# Fitting a nanobody to a nuclear transport factor 2 family protein

How does a binder engage a surface where charged and nonpolar groups lie side by side? The target, a nuclear transport factor 2 family protein from Deinococcus, offers helices and loops that mix arginines and aspartates with prolines, leucines and a tryptophan. Covering nonpolar groups is generally favorable, but a charge taken out of water needs a partner.

Target sequence: MIEQLIQVYFDGLYTSDPQKLSRVFHPQAHYITPSQGDFLQLSLQAYLQRVSQRTSLEGSGFIRTDHIEQIELLTEDTALAVVKCSLPGRHFTDLLALVKTEGRWTIVSKVFHWEPLPDSERMTP

Starting nanobody (VHH): QVQLQESGGGLVQAGGSLRLSCAASGSISGKYYMTWYRQAPGKQREWVATMLSDGSTAYASSVEGRFTLSRDNAKNTVYLQMNSLKPEDTAVYYCNLERRGDMYWGQGTQVTVSS

The two are predicted to dock like this:
């Protein structure tokens, strides 16, 4: 149930498909990151708008590395997940808060950290 | 805000080369990502290549080995060297910059590869 929902989330990211993402997020969900010292918060609508500006990586040769590190059921209707995923040049760790309403799990919060590699130009022979 | 200017497109014979430029103006600091996309008539825009501010790069398999990203930090410019061009590379090429959750787009530059 939660694992299947997270798989749709990963597919939505990989294919840059806002419709897949809208099916797994609660309409009032928030997108939050403090990565690189820049606090950013977006509504679901703003997040989906950014996704719509990218293109699918399917067929591009980019290798998926997405996987679930942990799922923790706190109650029958609340859960947390820790997941890993990637986009070109960016590595993400996502904290997903999930709730179950009317028999359906949705993501209500995506809090994440992303890392680039260190700047390669600082290396001089 | 950031403004992007693409240049370097044009008409070229198959097997030829072009170098596209994406120059960023305005205030840019911190981490950013420059991505080249392309869109052929009647097709969806597709990812071509990405350069991160640390200089690391990634390429779509259709262009790997033929296209090379480089940059000039003094000019805030990323270059796409396109070698061994094919008619299938014909498209409008768009530069995108992502910084602090904001996305900026250039207006596009046409590349036409004749057989």
């Amino acid at each position: 149930m939660i694992e299947q929902l997270i798989q749709v989330y990963f597919d939505g990211l990989y294919t840059s498909d806002p419709q897949k993402l809208s099916r797994v997020f609660h309409p009032q969900a928030h997108y939050i990151t403090p990565s690189q010292g820049d606090f950013l918060q977006l509504s679901l609508q703003a997040y989906l708008q950014r996704v719509s500006q990218r293109t699918s990586l399917e067929g591009s040769g980019f290798i998926r590395t997405d996987h679930i590190e942990q799922i923790e059921l706190l109650t029958e209707d609340t859960a947390l997940a820790v997941v890993k995923c990637s986009l070109p040049g960016r590595h993400f760790t996502d904290l997903l808060a999930l709730v179950k309403t009317e028999g359906r799990w949705t993501i209500v919060s995506k809090v994440f950290h992303w890392e680039p590699l260190p700047d390669s130009e600082r290396m001089t022979p | 805000q950031v403004q992007l200017q693409e240049s370097g497109g044009g008409l070229v014979q198959a097997g030829g080369s072009l170098r596209l430029s994406c120059a960023a103006s305005g205030s840019i600091s911190g981490k950013y990502y420059m991505t080249w996309y392309r869109q052929a008539p009647g097709k969806q825009r597709e990812w071509v290549a990405t350069m991160l501010s640390d200089g690391s790069t990634a390429y779509a398999s259709s262009v790997e080995g033929r296209f090379t990203l480089s940059r000039d930090n003094a000019k805030n410019t990323v270059y796409l060297q396109m070698n061994s061009l094919k008619p299938e590379d014909t498209a409008v090429y768009y530069c995108n910059l992502e910084r602090r959750g904001d996305m900026y787009w250039g207006q596009g530059t046409q590349v036409t590869v004749s057989s």

All structures and effects on binding here are computed from a model's assessment of the interface, and none is measured. Numbering is sequential along each chain and follows no antibody scheme. Each mutant is made from the running best, initially the starting nanobody, and compared with it. CDR1, CDR2 and CDR3 are the binder's variable loops.

## G55A and E98I

Q: Binder residues G55 in CDR2 and E98 in CDR3 have no assignable contacts, because the starting nanobody has no reliable placement on the target. What do G55A and E98I do?

A: The pair is predicted to be deleterious and is dropped. It adds a methyl group and removes a negative charge, but placement stays uncertain, so contacts cannot explain the loss.

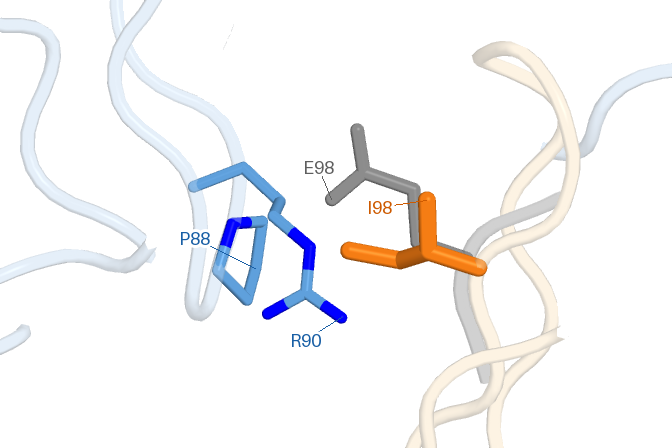
E98I with target P88 and R90, the old binder laid onto the new pose; close-ups show the old side chain in gray, the new in orange and target residues in blue. Each close-up shows one of several predicted models, with close polar atoms joined by dashes; the text counts only contacts that most of the models share.

## Y59F and G101D

Q: Neither Y59 in CDR2 nor G101 in CDR3 has a known partner. How does the binder fare with Y59F and G101D?

A: The prediction is deleterious. The mutant loses a hydroxyl and gains an acid at a flexible loop position, with no dependable pose to show which matters.

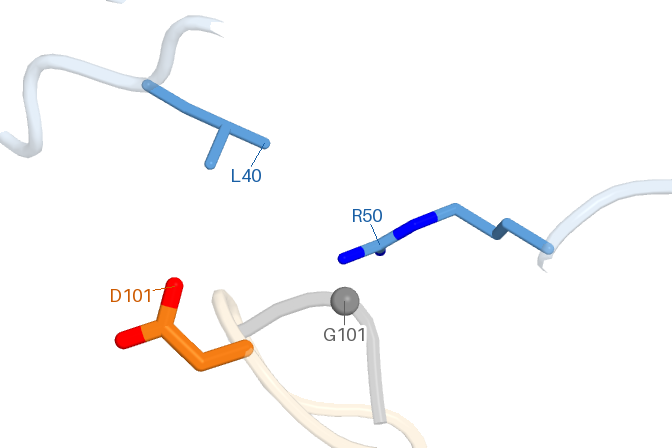
G101D with target L40 and R50, the old binder laid onto the new pose.

## A58G

Q: What happens when A58G removes a methyl group from CDR2, at a position whose contacts are undefined?

A: This mutation is predicted to be deleterious. Glycine may loosen the backbone or give up useful nonpolar surface, though the pose is too uncertain to confirm either.

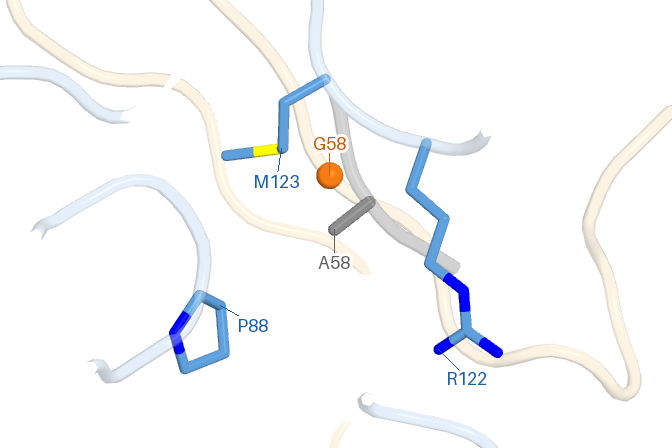
A58G with target P88, R122 and M123.

## L52F and S53Y

Q: CDR2 neighbors L52 and S53 have no established contacts. What comes of making both aromatic with L52F and S53Y?

A: Together they are predicted to be deleterious. Adjacent rings could crowd the loop, but no trustworthy complex supports that guess.

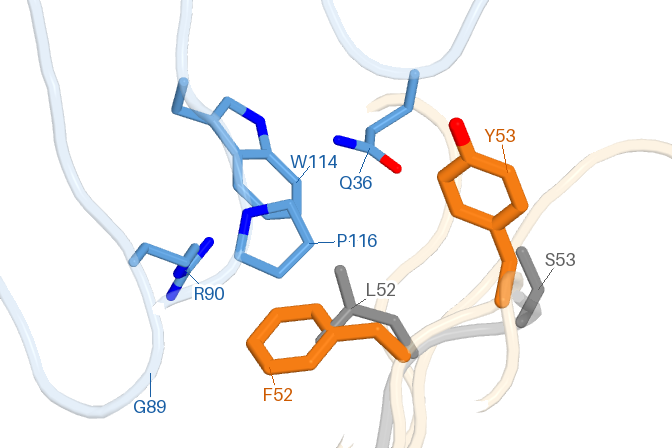
L52F and S53Y with target Q36, G89, R90, W114 and P116, the old binder laid onto the new pose.

## S53L and Y59A

Q: S53L enlarges one CDR2 side chain and Y59A shortens another, both without known partners. What is the effect?

A: A deleterious effect is predicted. The binder's position remains unresolved, leaving the cause unexplained.

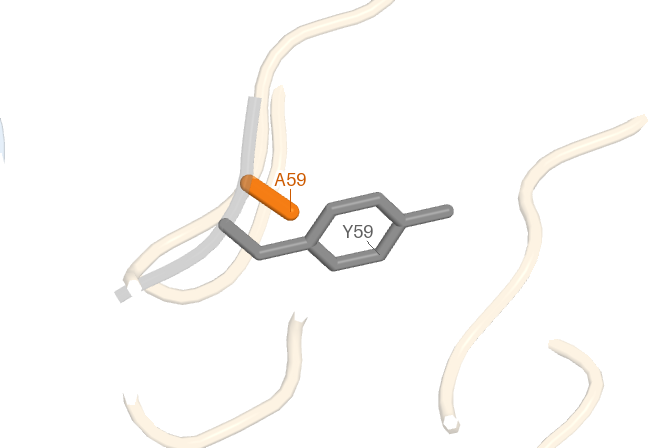
Y59A, with no target residue close enough to be drawn.

## T50S and G101Y

Q: Contacts are undefined for T50 in CDR2 and G101 in CDR3. What follows from T50S and G101Y?

A: This mutant is predicted to be deleterious. Without a credible pose, the lost methyl at position 50 cannot be weighed against the added ring at 101.

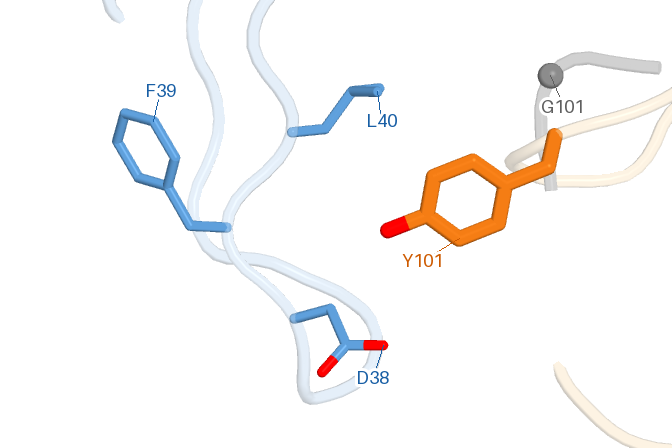
G101Y with target D38, F39 and L40, the old binder laid onto the new pose.

## E98R

Q: E98 in CDR3 has no assigned partner. What does reversing its charge with E98R do?

A: The reversal is predicted to be deleterious, and placement is still unreliable. Taken with the mutant containing E98I, it suggests that the acid is useful here.

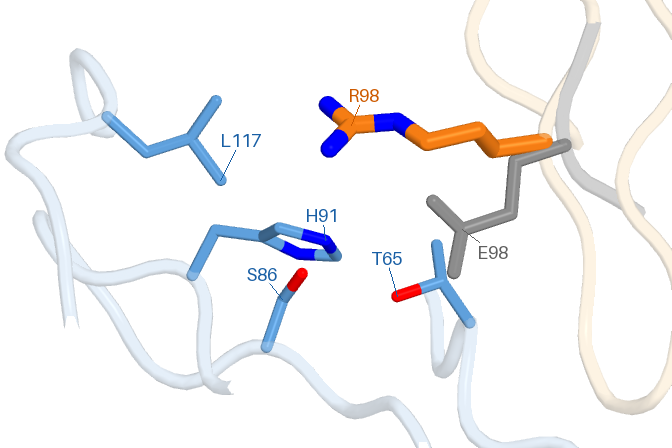
E98R with target T65, S86, H91 and L117, the old binder laid onto the new pose.

## L52Q and G55Y

Q: L52 and G55 in CDR2 lack defined contacts. How do L52Q and G55Y affect the design?

A: They are predicted to be deleterious. One makes a nonpolar side chain polar and the other replaces glycine with a bulky residue, but the uncertain structure cannot separate their effects.

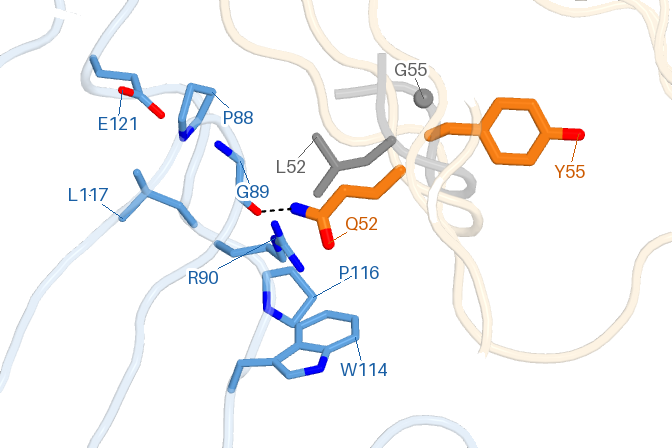
L52Q and G55Y with target residues including G89, R90, W114 and P116.

## Y33F

Q: What Y33 in CDR1 touches is unknown. What happens when Y33F removes its hydroxyl?

A: The change is predicted to be neutral, and the starting nanobody remains the running best. The hydroxyl seems to matter little in this poorly placed binder.

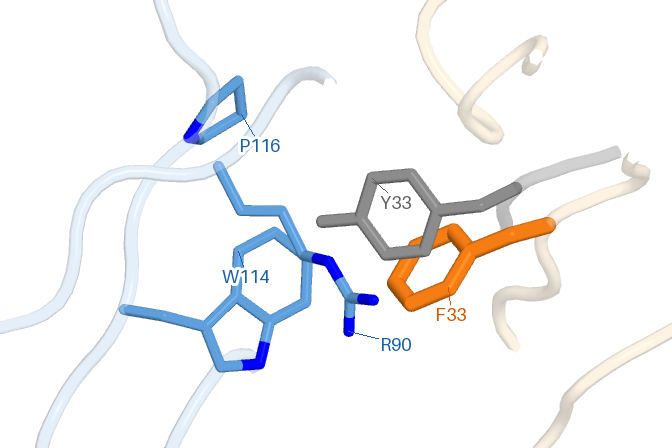
Y33F with target R90, W114 and P116.

## K31T and S56T

Q: K31 in CDR1 and S56 in CDR2 have no established partners. What do K31T and S56T do?

A: The pair is predicted to be strongly beneficial and becomes the running best. The binder now takes a defined pose, with T31 against target Q36 and W114, and T56 against target G89 and P116. Threonine's compact, branched side chain may fit these surfaces better than a long, charged lysine or a smaller serine. Neither mutation is tested alone, so the credit belongs to the pair.

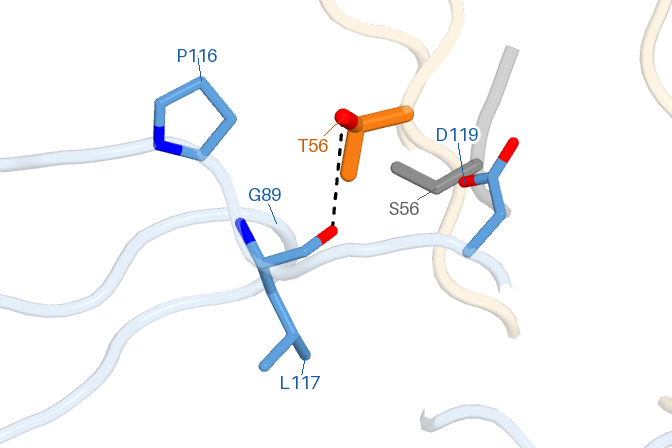
S56T with target G89, P116, L117 and D119.

## T57V and D102W

Q: T57 in CDR2 grazes target D119, and D102 in CDR3 just reaches target R50. What results from T57V and D102W?

A: The result is predicted to be strongly deleterious. V57 still grazes D119, W102 finds no consistent partner, and binder T56 loses its contact with target G89. Trading an acid near an arginine for an unpartnered ring may be costly, although such light contacts hardly explain so large a loss.

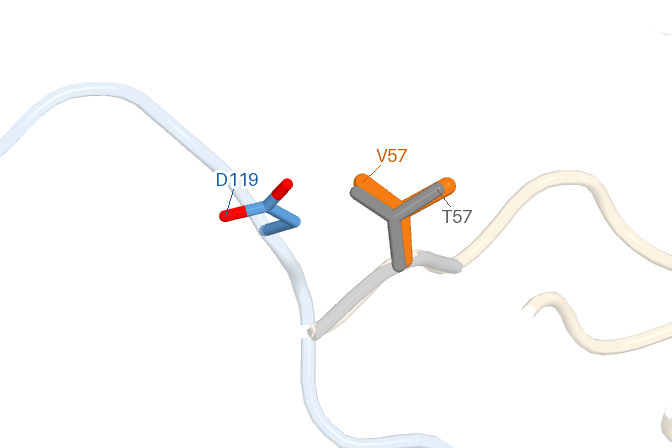
T57V with target D119.

## Y59V and G101D

Q: Y59 in CDR2 makes no lasting target contact, while G101 in CDR3 hydrogen-bonds through its backbone to target R50. How do Y59V and G101D fare?

A: They are predicted to be strongly deleterious, and the defined pose disappears. An acid near R50 might look attractive, but the loop may need glycine's small size or flexibility. Y59 could also be supporting the binder's own structure.

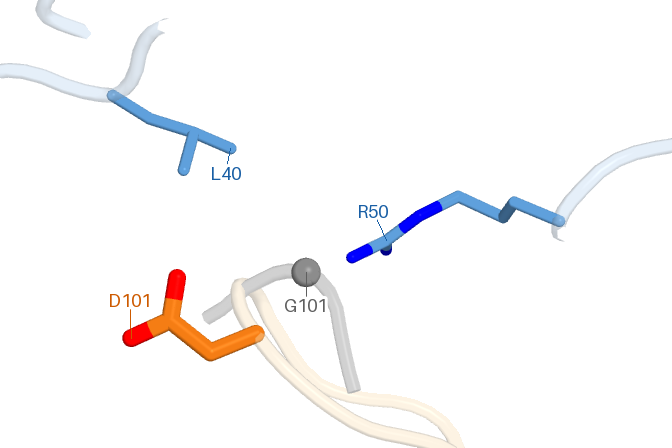
G101D with target L40 and R50.

## L52I

Q: L52 in CDR2 rests against target G89, W114 and P116. What does the isomeric swap L52I do?

A: It is predicted to be beneficial and joins K31T and S56T in the running best. I52 contacts target G89, R90 and W114, while binder T56 gives up target G89. Size and nonpolar character are unchanged, so branching nearer the backbone probably suits the shape of this patch.

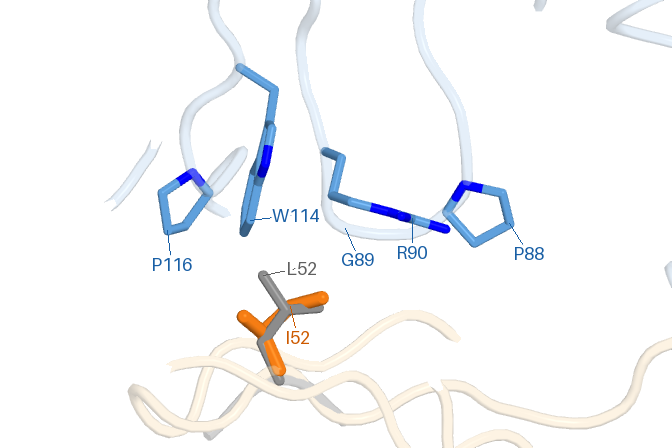
L52I with target P88, G89, R90, W114 and P116.

## T57D and G101L

Q: T57 in CDR2 brushes target D119, and G101 in CDR3 now lightly contacts target L40 and R50. What comes of T57D and G101L?

A: A strongly deleterious effect is predicted. D57 only skims target P118 and D119. L101 and binder R100 lie against target L40, and the backbones of binder R99 and R100 hydrogen-bond to target R50. However, binder framework residues R45 and W105 lose, respectively, a hydrogen bond and a packing contact with target Q53. CDR3 may be shifting to gain contacts at the expense of more valuable ones.

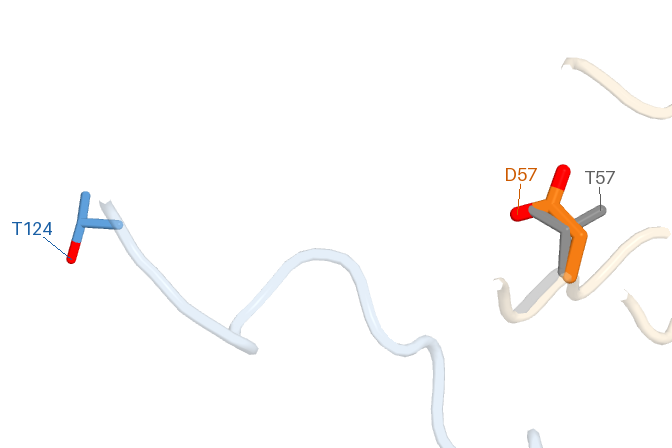
T57D with target T124.

## Y33V and T57D

Q: Y33 in CDR1 lies against target R90 and W114 and hydrogen-bonds to W114, while T57 in CDR2 brushes target D119. What do Y33V and T57D do?

A: This pair is predicted to be beneficial, and both mutations enter the running best. V33 keeps the packing without the hydrogen bond, and D57 stays marginal. Elsewhere, binder T50 meets target P88, binder I52 reaches target P116, and binder E98 gains a salt bridge to target R90.

A smaller residue at 33 may let its neighbors settle closer, which fits the neutral result for Y33F, where the ring stays. Neither mutation is isolated, though. T57D's presence here also suggests that G101L drives the previous mutant's loss.

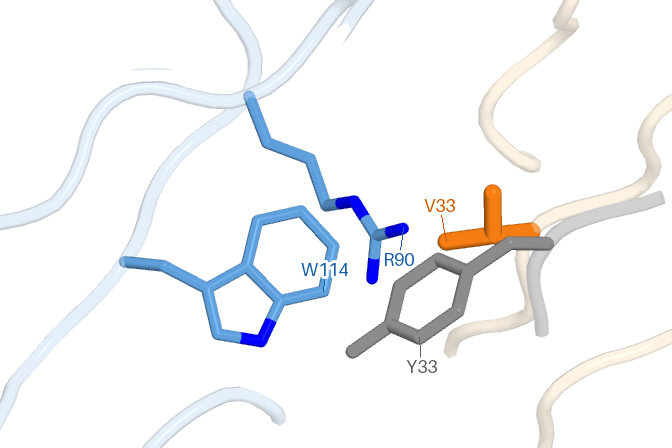
Y33V with target R90 and W114.

## I52F

Q: I52 in CDR2 now touches target G89, R90, W114 and P116. How does the design respond to I52F?

A: The mutation is predicted to be strongly deleterious, and the binder can no longer be placed reliably. The ring is probably too large or the wrong shape, in keeping with the earlier mutant containing L52F.

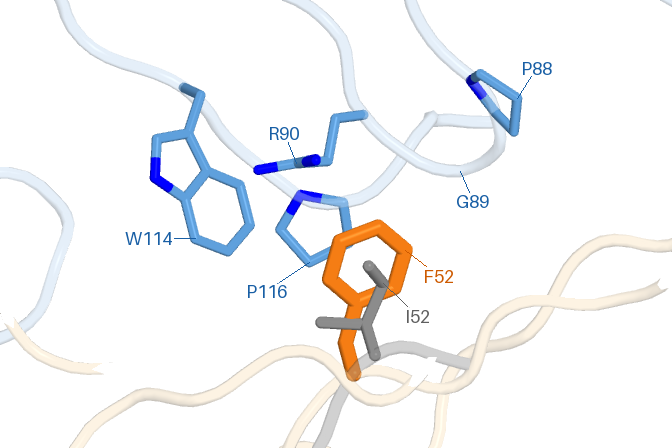
I52F with target P88, G89, R90, W114 and P116.

## M103F

Q: M103 in CDR3 lies along target R50, Q53 and R54. What is the effect of M103F?

A: It is predicted to be neutral, so methionine stays. F103 touches the same residues, suggesting that either nonpolar side chain can cover the carbon-rich stems of these polar groups.

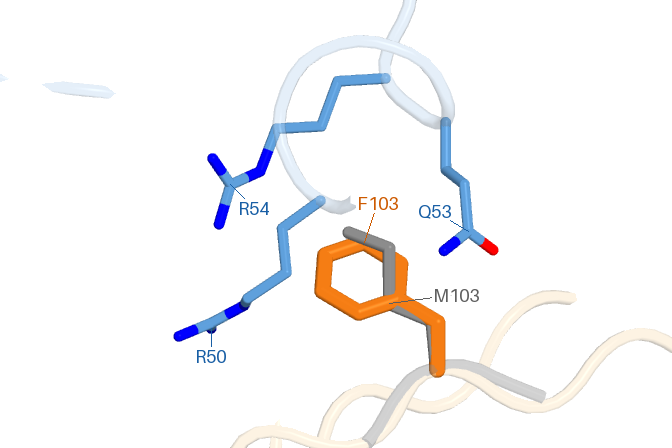
M103F with target R50, Q53 and R54.

## A58V and E98R

Q: A58 in CDR2 sits against target P88, and E98 in CDR3 forms salt bridges with target R50, R54 and R90. What happens with A58V and E98R?

A: The combination is predicted to be strongly deleterious, with no dependable pose remaining. Placing arginine among arginines probably turns attraction into repulsion, consistent with E98R alone in the starting nanobody. Valine may add crowding near P88.

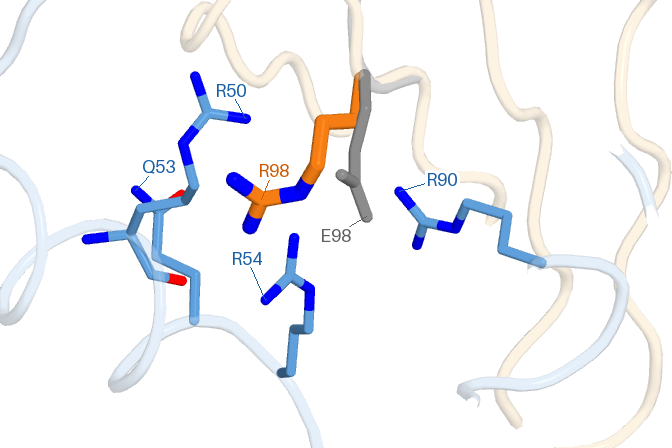
E98R with target R50, Q53, R54 and R90, the mutant laid onto the earlier design's pose.

## The resulting design

The overall best carries K31T, Y33V, L52I, S56T and T57D. Its interface is confidently modelled, and the mutations together are predicted to be strongly beneficial relative to the start.

Final sequence: QVQLQESGGGLVQAGGSLRLSCAASGSISGTYVMTWYRQAPGKQREWVATMISDGTDAYASSVEGRFTLSRDNAKNTVYLQMNSLKPEDTAVYYCNLERRGDMYWGQGTQVTVSS

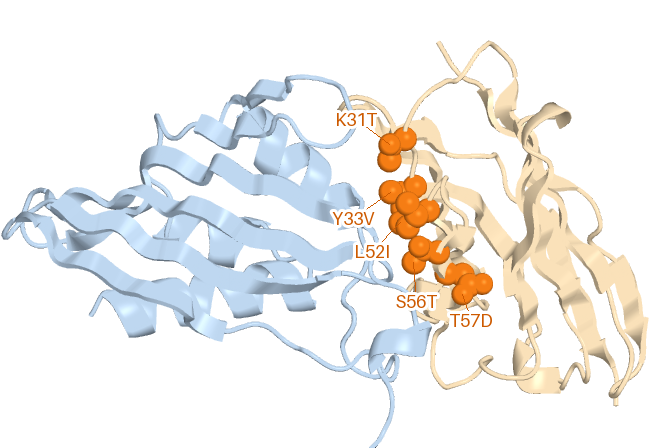
The whole final complex, with the target in pale blue, the binder in pale orange and side chains that differ from the start as orange spheres.

## What this target wants from a binder

The predictions favor compact, branched side chains around target W114 and P116. Binder T31 touches W114 and hydrogen-bonds to target Q36, nonpolar V33 and I52 cover target R90 and W114, and T56 follows target P116 through P118. Nearby, binder W47, T50 and A58 meet target P88.

They also favor an acid at binder position 98, facing target R50, R54 and R90, with methionine or phenylalanine at 103 alongside. Binder R100 pairs with target D38, and binder E64 with target R122, although E64 also lies near the like charge of target D119. The framework contributes further through Y37, R45 and W105, which engage the region of target Q53 and T55.

The predictions argue against phenylalanine at binder position 52, a positive charge at 98 and glycine at 58. Every mutant replacing G101 also fares worse, though always with a second mutation, so glycine is the cautious choice there. Added bulk and new contacts appear to be a poor trade when they disturb the existing fit.